# Side-chain swaps in a nanobody against phosphoglycolate phosphatase

An aspartate sits just ahead of a strand in phosphoglycolate phosphatase from Photobacterium rosenbergii, offering a binder both its charge and its backbone.

Target sequence: MYLETAEIGYAENHLYAGIRESLDKLKQQGKYRMGVCTSKRADFACQILALFDLHEHFDFVDGGDVGIEKWQQLQVLKEKGVITEKSLMIGDRYVDLTAAHRNGLQSTGVLWGYGSRAELEQHSPRFLFSEPSEMTQI

Starting nanobody: QVQLAESGGGLVQPGGSLRLSCSASGGIFSSYNMGWYRQAPGKQRELVASIFAYGRGYQNYADSVKGRFTISRDNVEKRVYLEMNNLKPEDTAVYYCNAWRFARDYWGQGTQVTVSS

Computed backbone of the complex, before any changes:
């Protein structure tokens, strides 16, 4: 199981370089089930994915609500059997990493988003990627 | 608040088939993740199958039912279904429809499925 936040793919209505190619390859490989766990509303996240023609790349989209923290979102997904301790959480901010670890998941930080290397390294990610293509090599 | 009602349970012989249906009212059905759980006497409620509201409609199945059970949803009719094929005595349980969004679960009253000779 492979889980990511929507924020690692785009900012300000454009995709980060290399994201489309990497997501296309992950879909083609079919090695992982892919989902979005975002603090944004799920319907808004889906609209953004549709604008980028990425709707078919993700098996599920889970959204947030006021007062719901990322670790709580992951806890529910784990309780529902959607993700397991074998799942990998990929995010660009420390809260993505700590939310994963609190739920017994492994994590990956990505350097092309908003979080700095210093921020992400402090939270012991299993992987730290500097470019999207690295997602296809695990 | 969403309210759920199950139907389609009953008595069936081993190897037989049943189709459970769950109707939903209240709330916006298309925004809820849906699932089926079951509880046998003396056991804890367990996930059988689930289907997400958003994305490709990801379907998840318990290992014990993979290949035999199929979950589906109809957002127009506000229904979720569980097609159960090649039923076994160990599938005997009360089956509950579940809807969840955020950290909230809603449950139906359950429908009995009994698989017996």
């Amino acid at each position: 199981m492979y889980l990511e936040t929507a924020e690692i793919g785009y900012a300000e209505n454009h995709l980060y370089a290399g994201i489309r190619e990497s997501l296309d390859k992950l879909k083609q490989q079919g090695k992982y089930r892919m989902g979005v766990c975002t603090s944004k509303r799920a319907d808004f996240a889906c609209q953004i994915l549709a604008l980028f023609d990425l709707h078919e790349h993700f098996d599920f989209v889970d959204g947030g609500d006021v007062g719901i923290e990322k670790w709580q979102q992951l806890q529910v997904l784990k309780e529902k059997g959607v993700i397991t301790e074998k799942s990998l959480m990929i995010g660009d901010r420390y809260v993505d990493l700590t939310a994963a670890h609190r739920n017994g998941l492994q994590s990956t930080g990505v350097l092309w988003g908003y979080g700095s290397r210093a921020e992400l390294e402090q939270h012991s990610p299993r992987f730290l990627f500097s470019e999207p293509s690295e997602m296809t090599q695990i | 608040q969403v309210q759920l009602a199950e139907s389609g349970g009953g008595l069936v012989q081993p190897g037989g088939s049943l189709r459970l249906s769950c109707s939903a009212s209240g709330g916006i059905f298309s925004s809820y993740n849906m699932g089926w759980y079951r509880q046998a006497p003396g056991k804890q409620r367990e996930l059988v199958a689930s289907i997400f509201a958003y994305g490709r409609g990801y379907q998840n199945y318990a290992d014990s039912v993979k290949g035999r059970f199929t979950i589906s949803r109809d957002n127009v009719e506000k229904r979720v279904y569980l097609e159960m094929n090649n039923l076994k005595p160990e599938d005997t349980a009360v089956y509950y429809c579940n809807a969840w969004r955020f950290a909230r679960d809603y449950w139906g009253q359950g429908t009995q499925v009994t698989v017996s000779s």

Numbering runs sequentially along each chain, without an antibody scheme. The aspartate is target Asp59, and the nanobody's CDR2 lies against it and the adjoining strand. CDR3 reaches target Gly64, Asp65 and the helix bearing Val76 and Lys80. All structures are modeled, and every binding outcome is a prediction computed from them, not a measurement.

## Step 1: Phe52Met

For the Phe52Met variant, predicted affinity rises sharply relative to the start. In CDR2, phenylalanine rests against target Phe60, Leu77 and Val82, while methionine keeps only Phe60 and Val82. A flexible chain may fit this hydrophobic patch more comfortably than a rigid ring. This variant becomes the running best.

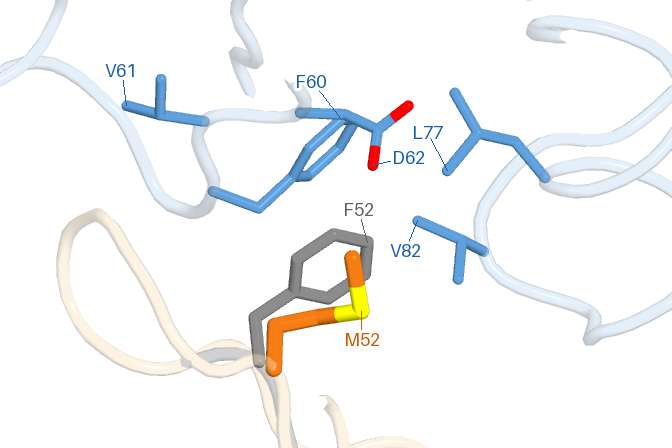
Phe52Met, with the old side chain gray, the new one orange, and target residues including Phe60, Leu77 and Val82 blue. These views use one predicted model apiece and draw its polar contacts as dashes; some don't hold up in repeat predictions, and the text doesn't count them.

## Step 2: Gly57Ser

With Gly57Ser, affinity will probably decrease. This CDR2 glycine makes a backbone hydrogen bond with target Asp59, which serine only grazes. Glycine may permit a backbone shape that suits the pairing. The swap is dropped.

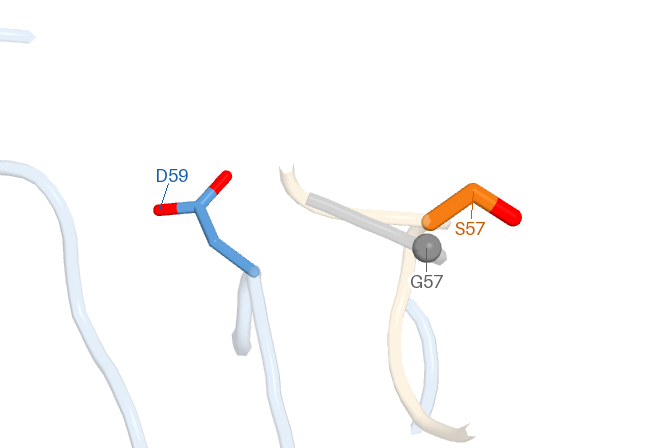
Gly57Ser beside target Asp59.

## Step 3: Arg56Ser

If Arg56Ser is applied, binding is expected to go down. Serine preserves this CDR2 position's backbone bonds with target Phe58 and Asp59, but loses the salt bridge to Asp59 and the hydrogen bond to the Glu56 backbone. Binder Gly57 also lets go of target Asp59. Arginine's charge and reach probably both matter, and it stays.

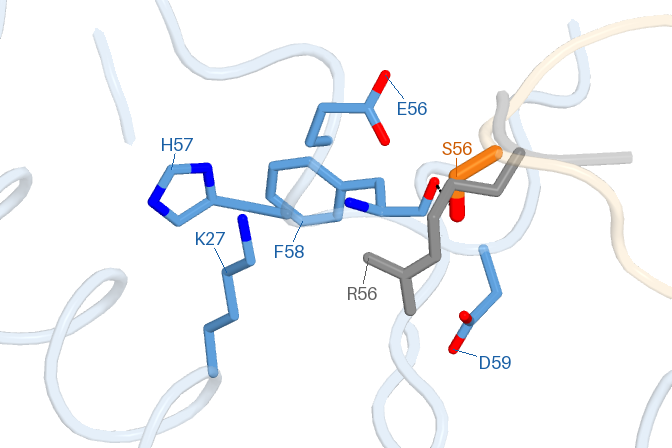
Arg56Ser with target Glu56, Phe58 and Asp59.

## Step 4: Tyr54Gly and Tyr58Phe

Tyr54Gly with Tyr58Phe is likely a setback. In CDR2, Tyr54 covers target Ala42, Asp43, Cys46 and Val61 and pairs with the Val61 backbone, whereas glycine leaves only glancing contacts. Binder Phe58 keeps its tyrosine's contacts and adds target Phe60. The missing ring at 54 is the likelier cause, though the pair does not isolate it. Neither swap is kept.

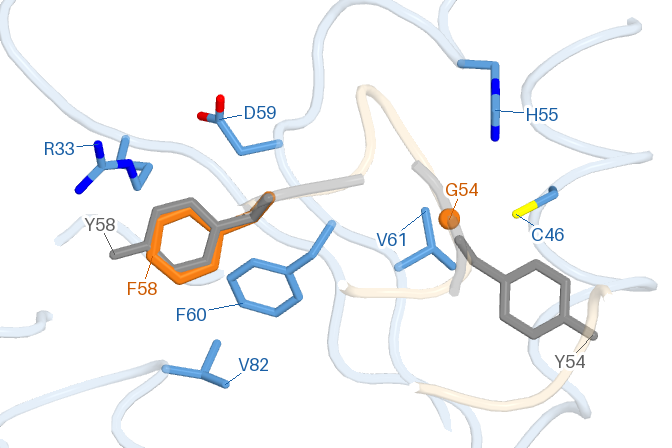
Tyr54Gly and Tyr58Phe with target Arg33, Cys46, Phe60 and Val61.

## Step 5: Tyr58Phe

Here is the call for Tyr58Phe alone: predicted binding is about flat. Either ring lies against target Arg33, Asp59 and Val82 with the backbone bond to Asp59 intact, and phenylalanine adds Phe60. The hydroxyl looks dispensable in this background, which points further toward Tyr54Gly in step 4. The running best keeps Tyr58.

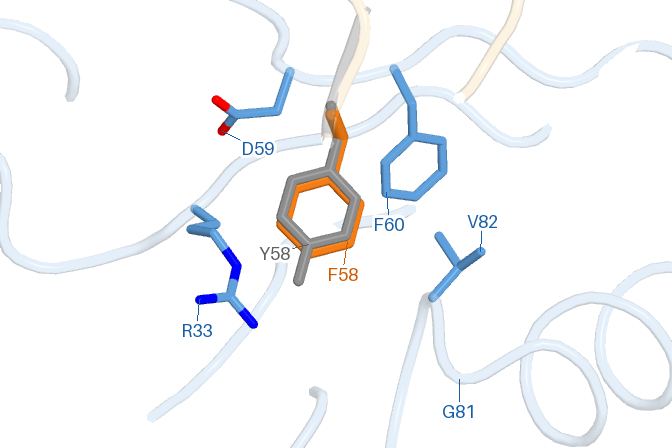
Tyr58Phe with target Arg33, Asp59, Phe60 and Val82.

## Step 6: Tyr54Trp and Tyr58Leu

For the variant with Tyr54Trp and Tyr58Leu, modeled affinity stays roughly level. Tryptophan reproduces the contacts of binder Tyr54, and leucine trades target Val82 for Phe60. The binder's framework Asn60 moves its hydrogen bond from target Gly81 to Arg33. Other bulky, hydrophobic side chains seem acceptable, at least together, but the running best is unchanged.

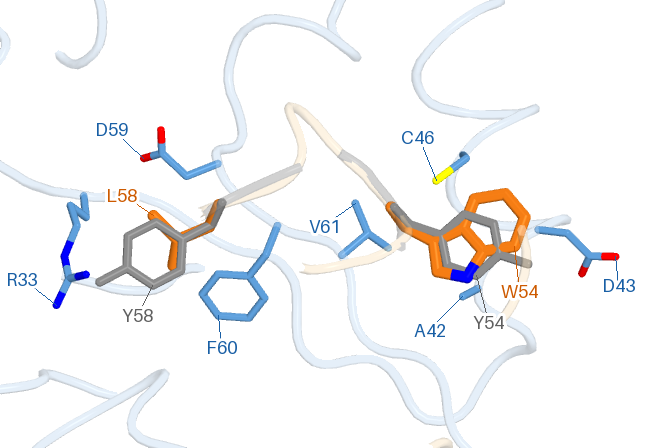
Tyr54Trp and Tyr58Leu with target Arg33, Ala42, Cys46 and Phe60.

## Step 7: Tyr58His

In the event of Tyr58His, affinity will probably decrease. Histidine hydrogen-bonds to target Arg33 and holds on to Asp59, but gives up Val82 without picking up Phe60 as leucine does. The polar bond seems a poor exchange for hydrophobic contact, and Tyr58 stays.

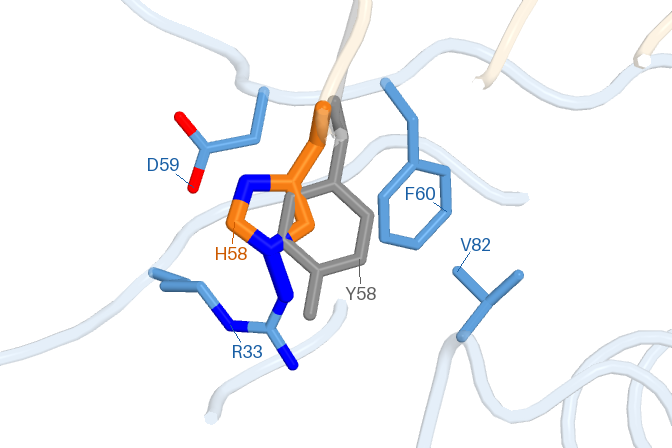
Tyr58His with target Arg33, Asp59 and Val82.

## Step 8: Asn33Tyr

If Asn33Tyr is applied, computed binding goes down steeply. In CDR1, asparagine only brushes target Asp62. Tyrosine presses against it and hydrogen-bonds to both Asp62 and the Val61 backbone, while binder Phe102 loses target Gly63. The contacts do not explain so large a drop, though crowding is possible. Asn33 stays.

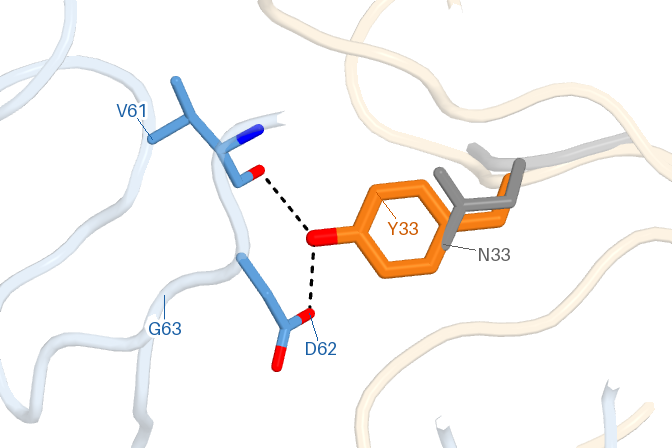
Asn33Tyr with target Val61, Asp62 and Gly63.

## Step 9: Phe102Asn

Phe102Asn is likely an improvement. The CDR3 phenylalanine spans target Gly63, Gly64, Asp65 and Ile68, and asparagine retains just Asp65. Elsewhere, binder Gly55 and Arg56 gain hydrogen bonds to target His55 and His57 respectively, while binder Tyr54 loses its backbone bond to target Val61. A smaller, polar residue may better suit this acidic, glycine-rich loop. The swap joins the running best.

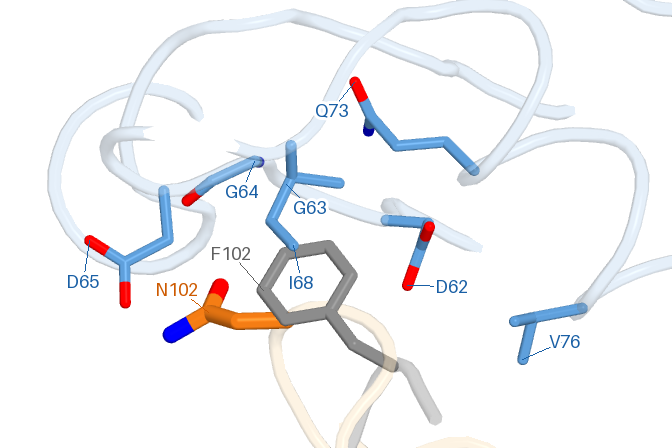
Phe102Asn with target Gly63, Gly64, Asp65 and Ile68.

## Step 10: Gly57Asn and Asp105Asn

The call for Gly57Asn with Asp105Asn: predicted binding is down. Binder position 57 again loses its backbone bond with target Asp59. In CDR3, the salt bridge from Asp105 to target Lys80 becomes a neutral hydrogen bond. Either loss could be responsible, and new Lys80 contacts from binder Tyr37, Leu47 and Ser50 apparently fail to compensate. Both swaps are dropped.

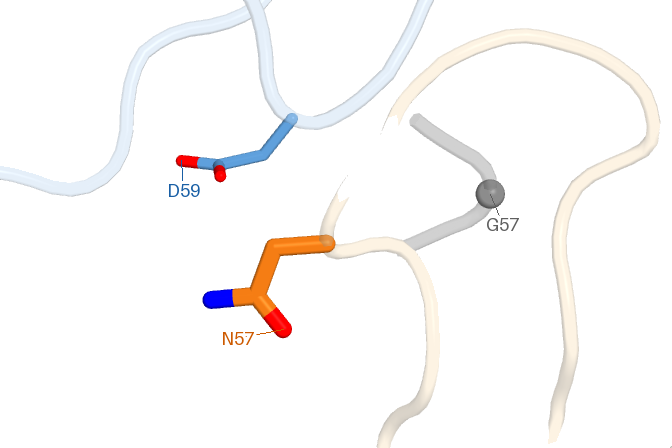
Gly57Asn near target Asp59, with the old binder laid onto the new pose.

## Step 11: Gly55Thr

For the Gly55Thr variant, predicted affinity falls far below the running best. This CDR2 glycine bonds through its backbone to target His55. Threonine instead bonds to the target backbone from Phe58 to Phe60 and touches Val61. Meanwhile binder Tyr54 loses target Val61, and binder Arg56 loses contacts with target Glu56 and His57. The added side chain may unseat its neighbors, and Gly55 stays.

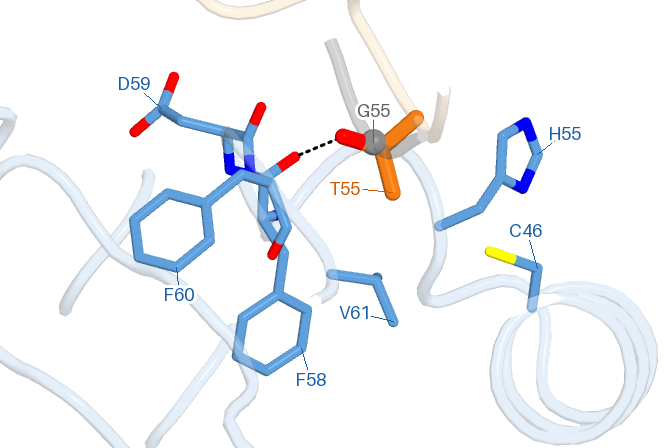
Gly55Thr with target His55, Phe58, Asp59, Phe60 and Val61.

## Step 12: Tyr58Phe alongside Asn102

With Tyr58Phe in the current binder, affinity will probably decrease. As in step 5, the ring keeps target Arg33, Asp59 and Val82 and adds Phe60, so the contacts do not explain the different result. The binder now carries Asn102, and a neutral swap need not stay neutral in another background. Tyr58 remains.

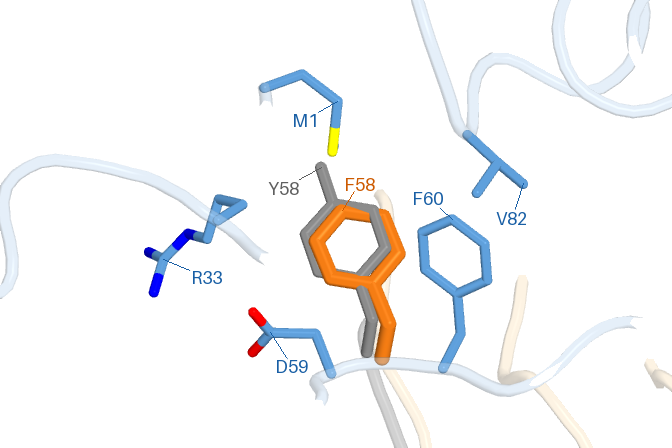
Tyr58Phe with target Met1, Arg33, Asp59, Phe60 and Val82.

## Step 13: Gly55Arg

If Gly55Arg is applied, binding is expected to go down sharply. In place of glycine's backbone bond to target His55, arginine forms salt bridges with target Glu56 and Asp59. However, binder Arg56 loses its hold on that glutamate, and binder Tyr54 leaves target Ala42. As with threonine, new contacts seem to come at the neighbors' expense, even with complementary charge. The swap is dropped.

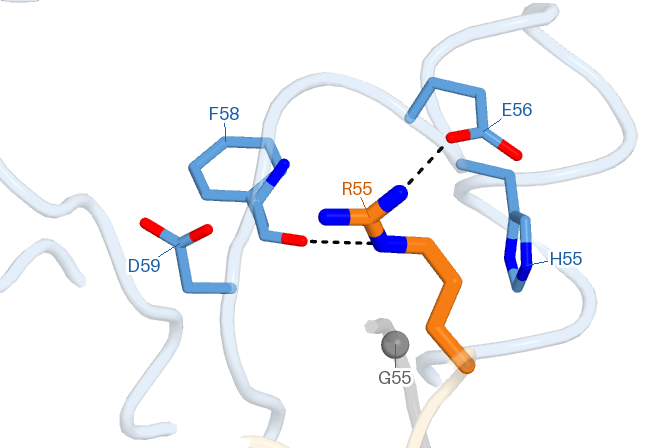
Gly55Arg near target His55, Glu56 and Asp59, with the old binder laid onto the new pose.

## Step 14: Asn102Ser and Ala103Leu

Asn102Ser with Ala103Leu is likely an improvement. Serine exchanges asparagine's contact with target Asp65 for a hydrogen bond to the Gly63 backbone. Next door in CDR3, leucine settles against target Ile68, which alanine hardly reaches. Binder Tyr54 also regains its backbone bond with target Val61. The polar and hydrophobic gains may both contribute, and the swaps enter the running best together.

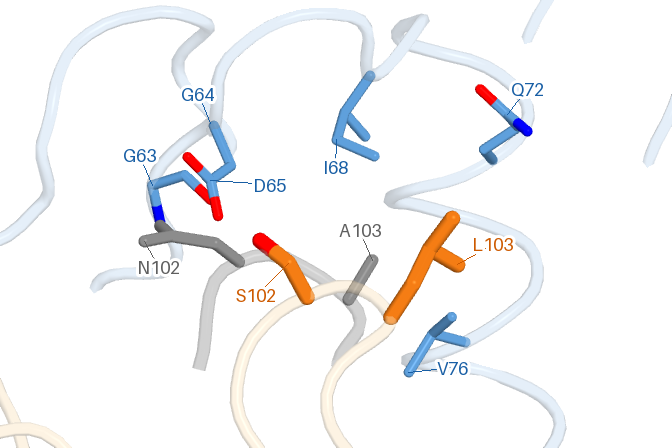
Asn102Ser and Ala103Leu with target Gly63, Asp65 and Ile68.

## Step 15: Gly57Lys and Trp100Val

Here is the call for Gly57Lys with Trp100Val: predicted binding is far down. Beforehand, binder Gly57 pairs with target Asp59, and Trp100 in CDR3 covers target Val76, Leu77, Lys80 and Val82. The variant cannot be placed reliably on the target, so its contacts are unknown. Losing glycine's flexibility, the broad ring or both could be the cause. Neither swap is kept.

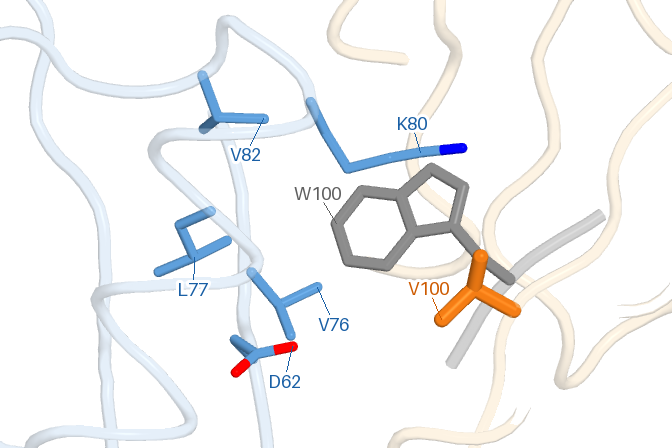
Trp100Val with target Val76, Leu77, Lys80 and Val82.

## Step 16: Met52Phe

For the Met52Phe variant, modeled affinity falls. The restored ring adds target Leu77 to Phe60 and Val82, but binder Gly57 loses its bond with target Asp59 and binder Trp100 slips off target Val82. This agrees with step 1 and suggests that the ring disturbs nearby contacts. Met52 stays.

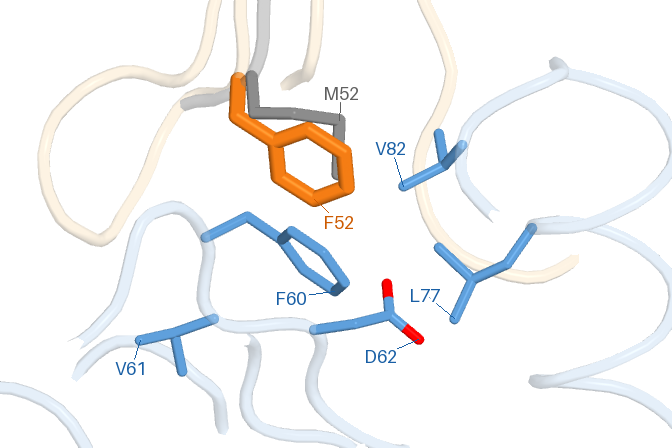
Met52Phe with target Phe60, Leu77 and Val82.

## Step 17: Met52Leu and Tyr54Arg

In the event of Met52Leu with Tyr54Arg, affinity will probably decrease. Leucine meets target Phe60 and Val82 as methionine does. Arginine covers the same residues as binder Tyr54 but lacks the backbone bond to target Val61, and binder Tyr58 loses target Phe60. A charged chain may suit this largely nonpolar patch less than a ring, though leucine could share the blame. Both are dropped.

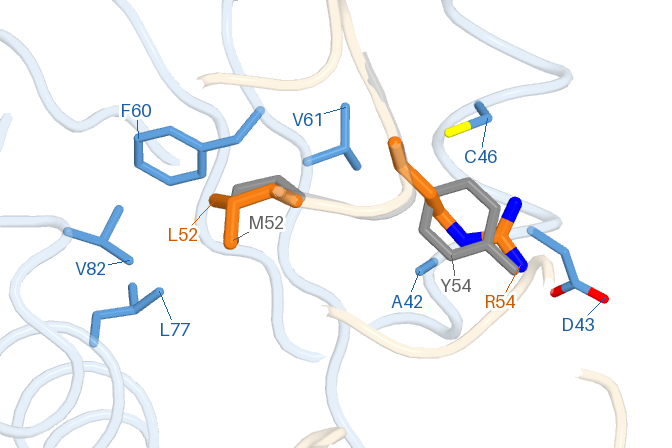
Met52Leu and Tyr54Arg with target Ala42, Cys46, Phe60, Val61 and Val82.

## The resulting design and what the target wants

The best design overall comes from step 14, and its predicted binding is far better than the start's. It differs by Phe52Met, Phe102Ser and Ala103Leu, and its interface is modeled with confidence.

Final sequence: QVQLAESGGGLVQPGGSLRLSCSASGGIFSSYNMGWYRQAPGKQRELVASIMAYGRGYQNYADSVKGRFTISRDNVEKRVYLEMNNLKPEDTAVYYCNAWRSLRDYWGQGTQVTVSS

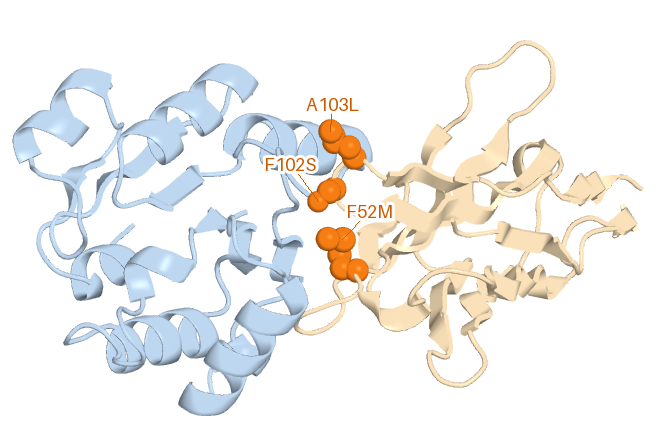
The whole final complex, with the target pale blue, the binder pale orange and side chains that differ from the start as orange spheres.

The predictions favor a CDR2 that pairs its backbone with target Phe58, Asp59 and Val61. On the binder, that goes with flexible, hydrophobic methionine at 52, a large aromatic at 54, and arginine at 56 to meet the aspartate. Binder position 58 prefers hydrophobic bulk, with tyrosine the most dependable choice.

In CDR3, they favor a small polar residue at 102 together with leucine at 103 against target Ile68. The best model also sets binder Trp100 on the target helix and forms salt bridges from binder Arg104 and Asp105 to target Asp65 and Lys80 respectively, although none of these is tested alone.

The binder changes they disfavor are side chains at Gly55 or Gly57, tyrosine at 33, phenylalanine at 52 or 102, serine at 56 and histidine at 58. Extra contacts at one position often accompany weaker predicted binding here, so each swap is best judged along with what its neighbors lose.